Designing a nanobody against a Sphingomonadaceae transcriptional regulator

Target, a transcriptional regulator from Sphingomonadaceae: MAQDDQAPIAAHALQLALKAAGDNQSELARVCGCSQGAVWQMLNKPQPRLSHLYVLKVEQAYGIPRHLLRPDIYPRPIEAVQTDQVQAA

Starting nanobody, numbered sequentially rather than by an antibody scheme: QVQLQESGGGLVQPGGSLRLSCAASGSTSGIRIMGWYRQDPGKGRELVALIHALGPTLYAGSVKGRFTISRDNAKNTVYLEMSSLKPEDTAVYYCNAHARLRSGGFADFWGQGTQVTVSS

Here is the predicted structure of the unmutated complex.
Amino acid sequence: MAQDDQAPIAAHALQLALKAAGDNQSELARVCGCSQGAVWQMLNKPQPRLSHLYVLKVEQAYGIPRHLLRPDIYPRPIEAVQTDQVQAA
Amino acid sequence: QVQLQESGGGLVQPGGSLRLSCAASGSTSGIRIMGWYRQDPGKGRELVALIHALGPTLYAGSVKGRFTISRDNAKNTVYLEMSSLKPEDTAVYYCNAHARLRSGGFADFWGQGTQVTVSS
Repeated sequence: MAQDDQAPIAAHALQLALKAAGDNQSELARVCGCSQGAVWQMLNKPQPRLSHLYVLKVEQAYGIPRHLLRPDIYPRPIEAVQTDQVQAA
Repeated sequence: QVQLQESGGGLVQPGGSLRLSCAASGSTSGIRIMGWYRQDPGKGRELVALIHALGPTLYAGSVKGRFTISRDNAKNTVYLEMSSLKPEDTAVYYCNAHARLRSGGFADFWGQGTQVTVSS
């Protein structure tokens, strides 16, 4: 029973991105470089999550960490000491 | 850079409450998110709660409704109010800040961790 709570975290991180975009799907689409329809589809899937194509753009624009947007792709931080290892991806 | 100082951990009985604090100092203007992760031995740090600079919060499902994150901007401090604590909440809790660097990328900064133990 692995990481079942990762899907809710990714969905919440996508909602955080939408909130950062002023609850405006067209603005989030502009940040992603995709259509509003693509944003709508991501939000309305059974397990909403940001497409991997847009993760770094959303992190750059809003400061939402990649490991929250796509925990299935980017590992959670495991170190207590301040290092740049989390950014090495 | 950013330094984070945690406090408030300890031993508490099931059903009890604790309040964790995390004060940020140094180059804090780039911070976009602050929050709390926790770690069981041998696992990565899992998200507990965070608060975005714009105000919105995010909680792990296992703590939603029991934990509350808040921010005191005047003190550059975030708090985690933990109530209805369960043995499963036992972990080292780490404060995190996710901040934009002057180089344009992002980095995570971490506190040293504070132990929370929920035991009869």

The structures were computed, so every effect on binding is a prediction, not a measurement.

1. Changing proline 56 to phenylalanine in CDR2 rendered the binder neither more nor less potent in the prediction. Pro56 lay against the target's helical residues Leu16 and Lys19, and the larger ring found only those same partners. Elsewhere, binder Ile33 lost touch with target Ile64. The starting design remained the baseline.

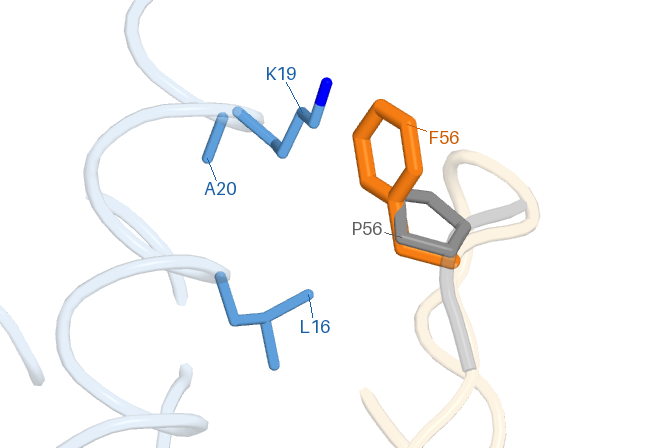
Proline 56 to phenylalanine, with the old side chain gray, the new one orange, and target Leu16, Lys19 and Ala20 blue. These views use one predicted model apiece and draw its polar contacts as dashes; the text goes by what most predictions agree on, which may be fewer bonds.

2. With arginine 32 to lysine in CDR1, the mutant's predicted grip was no tighter or looser than before. Both side chains are long and positively charged, and both rested on target Gly63, suggesting that arginine's guanidinium group was dispensable here. The edit was not kept.

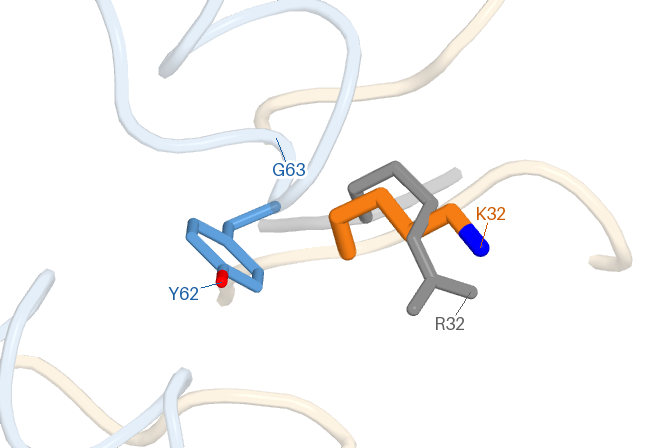
Arginine 32 to lysine, beside target Tyr62 and Gly63.

3. When arginine 32 to glutamine and isoleucine 33 to tyrosine in CDR1 were combined with leucine 50 to threonine in CDR2, predicted binding suffered. Gln32 still met target Gly63, and Tyr33 spread beyond target Ile64 to Gly63 and Pro65. The shorter, polar Thr50, however, only grazed target Leu68, where leucine had packed. The binder shifted, taking its Leu54 and Pro56 off the target helix. Lost hydrophobic contact may have outweighed the tyrosine's reach, though no single edit could be blamed.

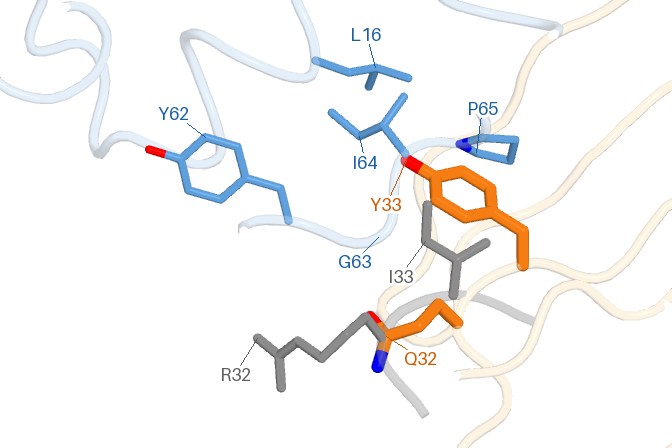
Isoleucine 33 to tyrosine and arginine 32 to glutamine, with target Leu16, Tyr62, Gly63, Ile64 and Pro65.

4. Arginine 32 to asparagine, with glycine 104 to aspartate and phenylalanine 109 to leucine in CDR3, was predicted to leave complex formation about the same. Asn32 touched target Tyr62 as well as Gly63, while both CDR3 positions stayed peripheral. A changed pose added contacts, including hydrogen bonds to target Arg76 and Lys19, but cost CDR2 its packing against target Leu16, Ala20 and Leu68. These changes may have cancelled, and the baseline stood.

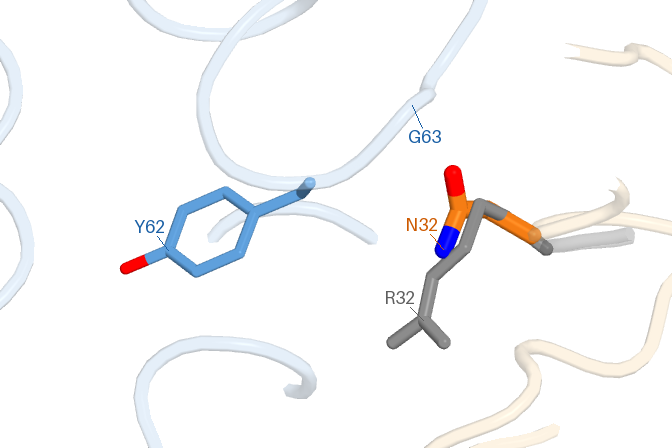
Arginine 32 to asparagine, near target Tyr62 and Gly63.

5. Engineering in arginine 32 to leucine, proline 56 to glutamate and alanine 107 to tyrosine gave the target a looser predicted partner. Leu32 stayed on target Gly63, and Tyr107 in CDR3 reached target Val86, where alanine had no steady partner. Glu56 kept target Leu16 but lost Lys19, despite their opposite charges. The binder also moved, separating its Ile33 from target Ile64.

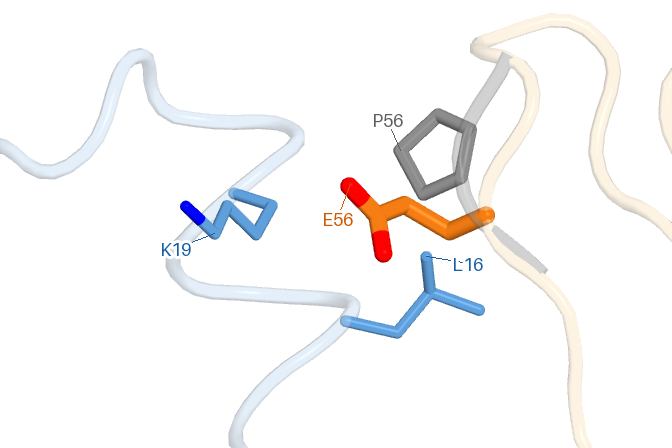
Proline 56 to glutamate, with target Leu16 and Lys19.

6. The histidine 98 to phenylalanine mutant was predicted to engage the target more strongly than the baseline did. In CDR3, His98 had hydrogen-bonded to target Glu59 and leaned on Pro65. Phenylalanine gave up that bond and, in an adjusted pose, covered target Glu59, Gly63 and Pro65. Glycine's exposed backbone and proline's ring plausibly make a good seat for a flat, nonpolar side chain. This mutant became the baseline.

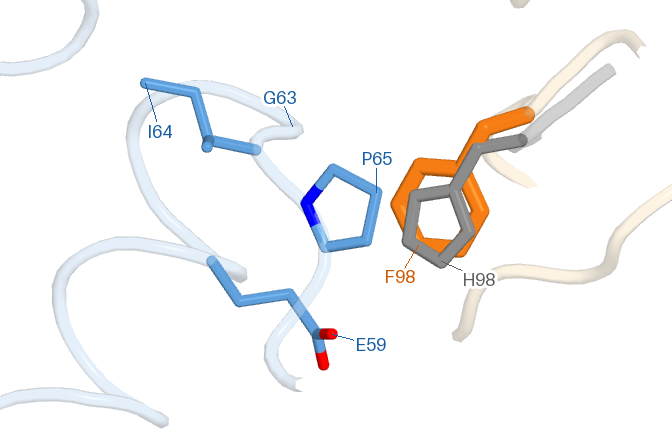
Histidine 98 to phenylalanine, with target Glu59, Gly63, Ile64 and Pro65.

7. Proline 56 to phenylalanine, now alongside Phe98, rendered the binder less potent in the model. Either residue touched target Leu16 and Lys19, so the contacts did not explain the drop. Proline's backbone restraint may have mattered more in this pose, since the same edit had been neutral in the starting design.

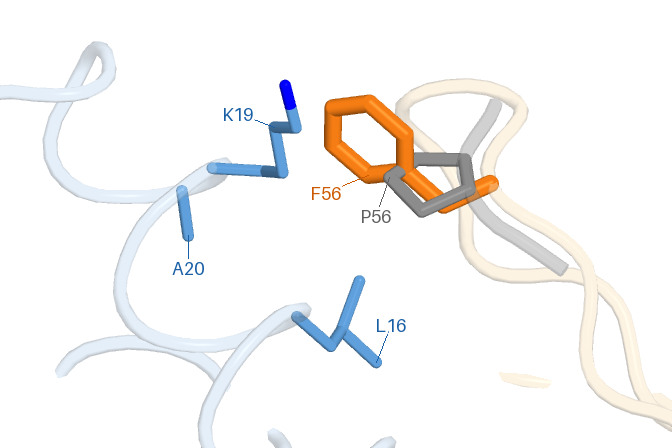
Proline 56 to phenylalanine, facing target Leu16, Lys19 and Ala20.

8. With leucine 54 to proline in CDR2, plus phenylalanine 98 to tyrosine and phenylalanine 106 to histidine in CDR3, the computed grip was far looser than before. Leu54 had touched target Ala20, and both phenylalanines had covered target Glu59 and Gly63. The mutant could not be placed reliably, leaving its contacts unknown. More polar rings may have suited that patch poorly, or proline may have distorted CDR2.

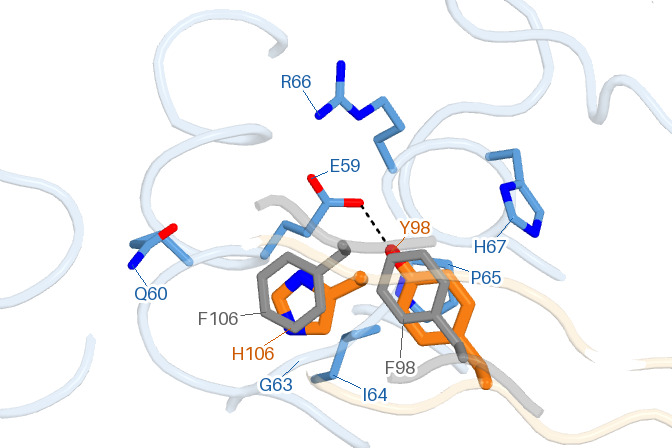
Phenylalanine 98 to tyrosine and phenylalanine 106 to histidine, with target residues including Glu59, Gln60, Gly63 and Pro65.

9. For isoleucine 33 to valine, leucine 54 to glycine and phenylalanine 106 to valine, modelled binding suffered badly. All three side chains shrank, and the binder settled differently. Position 33 went from skimming the target's Gly63 loop to touching its Leu16, Gly54 lost target Ala20, and Val106 kept target Glu59 but traded Gly63 for Pro65. Even the binder's unedited Phe98 left target Glu59 and Gly63. New CDR3 contacts with target Val86 and Gln87 evidently did not compensate.

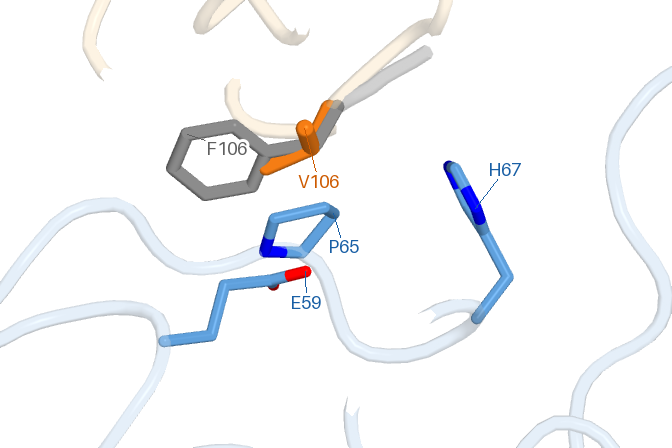
Phenylalanine 106 to valine near target Glu59, Pro65 and His67, with the old binder laid onto the new pose.

10. Tyrosine 59 to alanine in CDR2, with arginine 100 to glutamate and phenylalanine 106 to aspartate in CDR3, was predicted to strongly disfavor complex formation. Binder Tyr59 had only brushed target His12, but Arg100 had hydrogen-bonded to the backbone of target Gln60, and Phe106 had covered target Glu59 and Gly63. No dependable pose emerged. Glutamate cannot donate arginine's hydrogen bond, and two new acids near target Glu59 could well have been repelled.

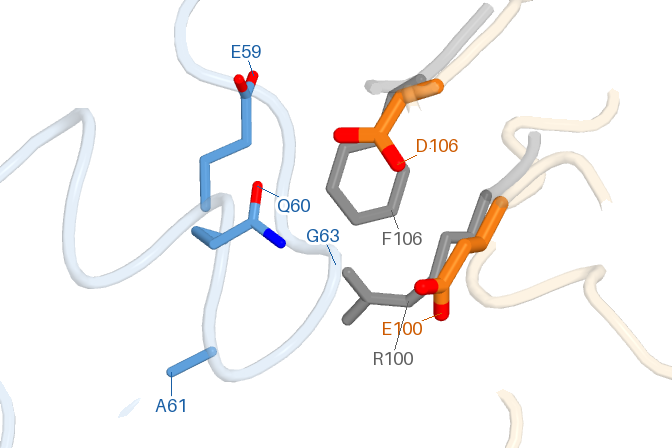
Phenylalanine 106 to aspartate and arginine 100 to glutamate, laid onto the earlier design's pose beside target Glu59, Gln60, Ala61 and Gly63.

11. Introducing histidine 52 to tyrosine, leucine 54 to methionine and phenylalanine 98 to valine made the binder a much looser partner in the prediction. In CDR2, His52 had hydrogen-bonded to the backbone of target Tyr62, and Leu54 had met target Ala20. The new arrangement was too uncertain to read. Tyrosine may have been too long to preserve that bond, and valine too small to replace the Phe98 ring.

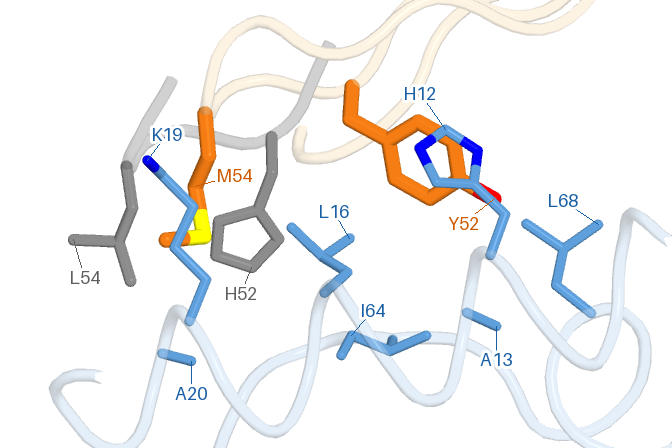
Histidine 52 to tyrosine and leucine 54 to methionine, among target residues including Leu16, Ala20, Ile64 and Leu68.

12. The proline 56 to tryptophan mutant engaged the target less strongly than the baseline did, as modelled. Tryptophan retained target Leu16 and Lys19, but the binder repositioned: its Leu54 left target Ala20, while framework Tyr37 gained a hydrogen bond to target His67. The bulky indole perhaps interfered with the seating of CDR2.

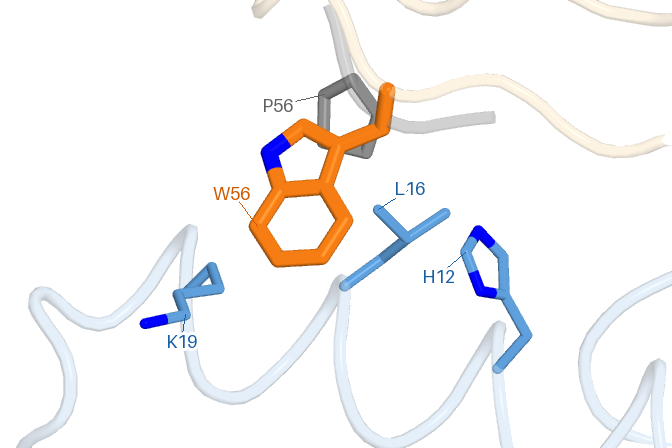
Proline 56 to tryptophan, with target His12, Leu16 and Lys19.

13. Glycine 105 to proline in CDR3 rendered the binder less potent by prediction. Neither residue made a lasting contact with the target, so direct interactions offered no explanation. The pose did move, and proline may have altered how this baseline's loop presented the neighboring Phe106.

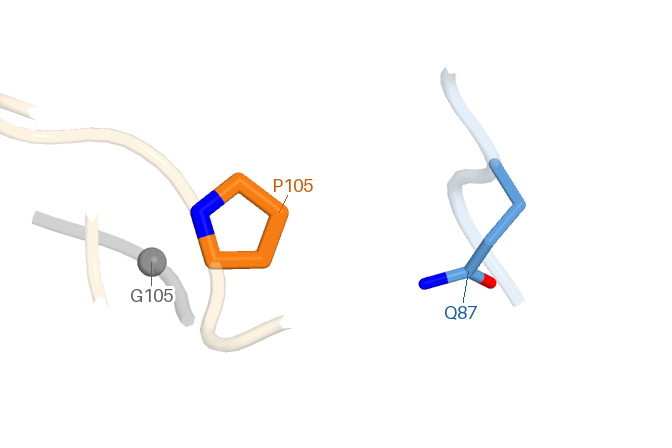
Glycine 105 to proline, with target Gln87.

14. With arginine 32 to tyrosine, proline 56 to tyrosine and arginine 100 to leucine, the expected grip was far looser than before. The original residues had contacted target Gly63, the Leu16 and Lys19 pair, and the Gln60 backbone, respectively. The mutant had no trustworthy pose. Leucine's side chain cannot supply the hydrogen bond to Gln60, and rings at binder position 56 had already hurt this baseline, so both edits were plausible contributors.

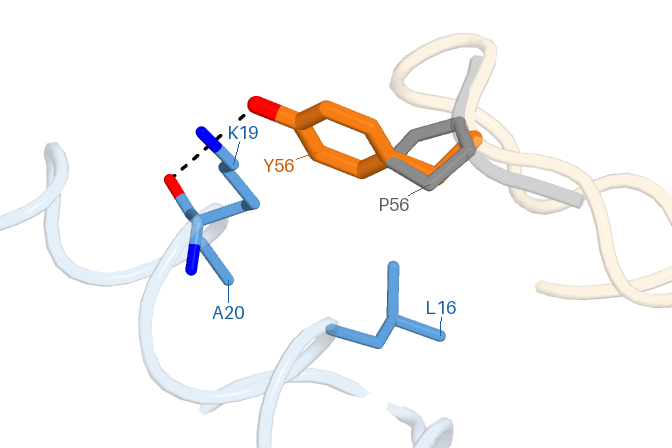
Proline 56 to tyrosine, beside target Leu16, Lys19 and Ala20.

15. As for arginine 32 to lysine on the Phe98 baseline, predicted binding was essentially unaffected. Lysine again took over arginine's contact with target Gly63, consistent with the two being interchangeable here. The baseline did not change.

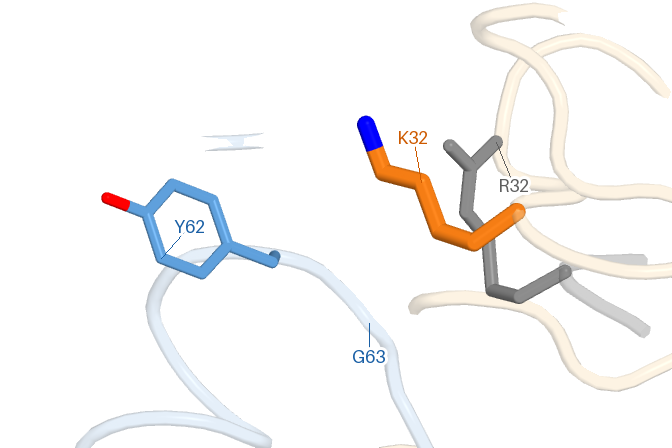
Arginine 32 to lysine, with target Tyr62 and Gly63.

16. Together, arginine 32 to lysine, isoleucine 33 to leucine and leucine 58 to tryptophan were predicted to favor complex formation. Lys32 stayed on target Gly63, and Leu33 settled against target Pro65, which isoleucine had only skimmed. In CDR2, Trp58 kept leucine's contact with target His12 and added Ile9, while a shift in pose brought binder His52 against target Leu16. Since the lysine alone had been neutral, the gain probably involved fuller packing at 33, 58 or both. All three edits entered the baseline.

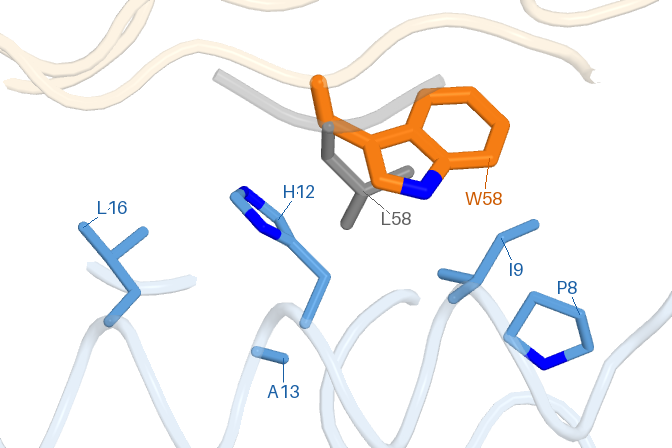
Leucine 58 to tryptophan, with target Pro8, Ile9, His12, Ala13 and Leu16.

17. Building in leucine 33 to valine, tryptophan 58 to phenylalanine and glycine 105 to proline gave the target a tighter predicted partner. Val33 held on to target Pro65. Phe58 gave up target Ile9 but kept His12 and added Ala13, Leu16 and Leu68, suggesting that the smaller ring fitted better between the helices. As the pose shifted, binder Tyr37 met target Pro77, binder Leu54 reached target Leu16, and the backbone of binder Arg45 hydrogen-bonded to target Arg76. Position 105 still lacked a steady partner, and because proline had hurt on its own, it may merely have been tolerated here. All three edits were kept.

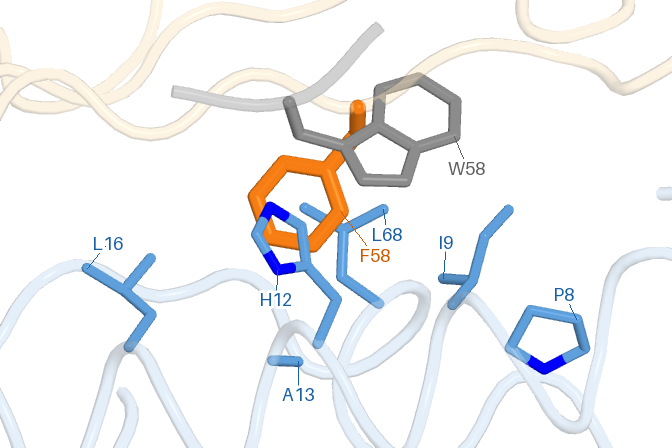
Tryptophan 58 to phenylalanine, with target Pro8, Ile9, His12, Ala13, Leu16 and Leu68.

Mutant 17 was the best design overall, with a confidently modelled interface and far better predicted binding than the start. It differed from the starting nanobody by Lys32, Val33, Phe58, Phe98 and Pro105.

Final design: QVQLQESGGGLVQPGGSLRLSCAASGSTSGIKVMGWYRQDPGKGRELVALIHALGPTFYAGSVKGRFTISRDNAKNTVYLEMSSLKPEDTAVYYCNAFARLRSGPFADFWGQGTQVTVSS

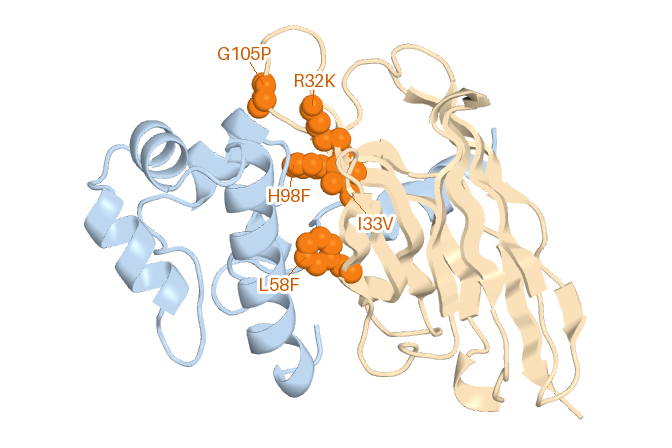
The whole final complex, with the target pale blue, the binder pale orange, and side chains that differ from the start as orange spheres.

The predictions favored mostly nonpolar packing on two target patches. Around target Glu59, Gly63 and Pro65, they favored phenylalanines at binder positions 98 and 106, although only Phe98 was shown to help on its own. Nearby, the binder did well with valine or leucine at 33, lysine or arginine at 32, and His52 and Arg100 hydrogen-bonding to the target backbone.

On the helical patch formed by target His12, Ala13, Leu16, Lys19, Ala20 and Leu68, the favored CDR2 offered Leu50, Leu54, a compact Pro56 and an aromatic residue at 58, phenylalanine in the best combination. Binder Tyr37, Asp108 and Trp110 added support at target Pro77.

The predictions argued against large rings at binder position 56. With less certainty, because those edits came in groups, they also argued against acids at 100 and 106, smaller or more polar replacements for Phe98 and Phe106, and giving up Leu50, His52 or Leu54.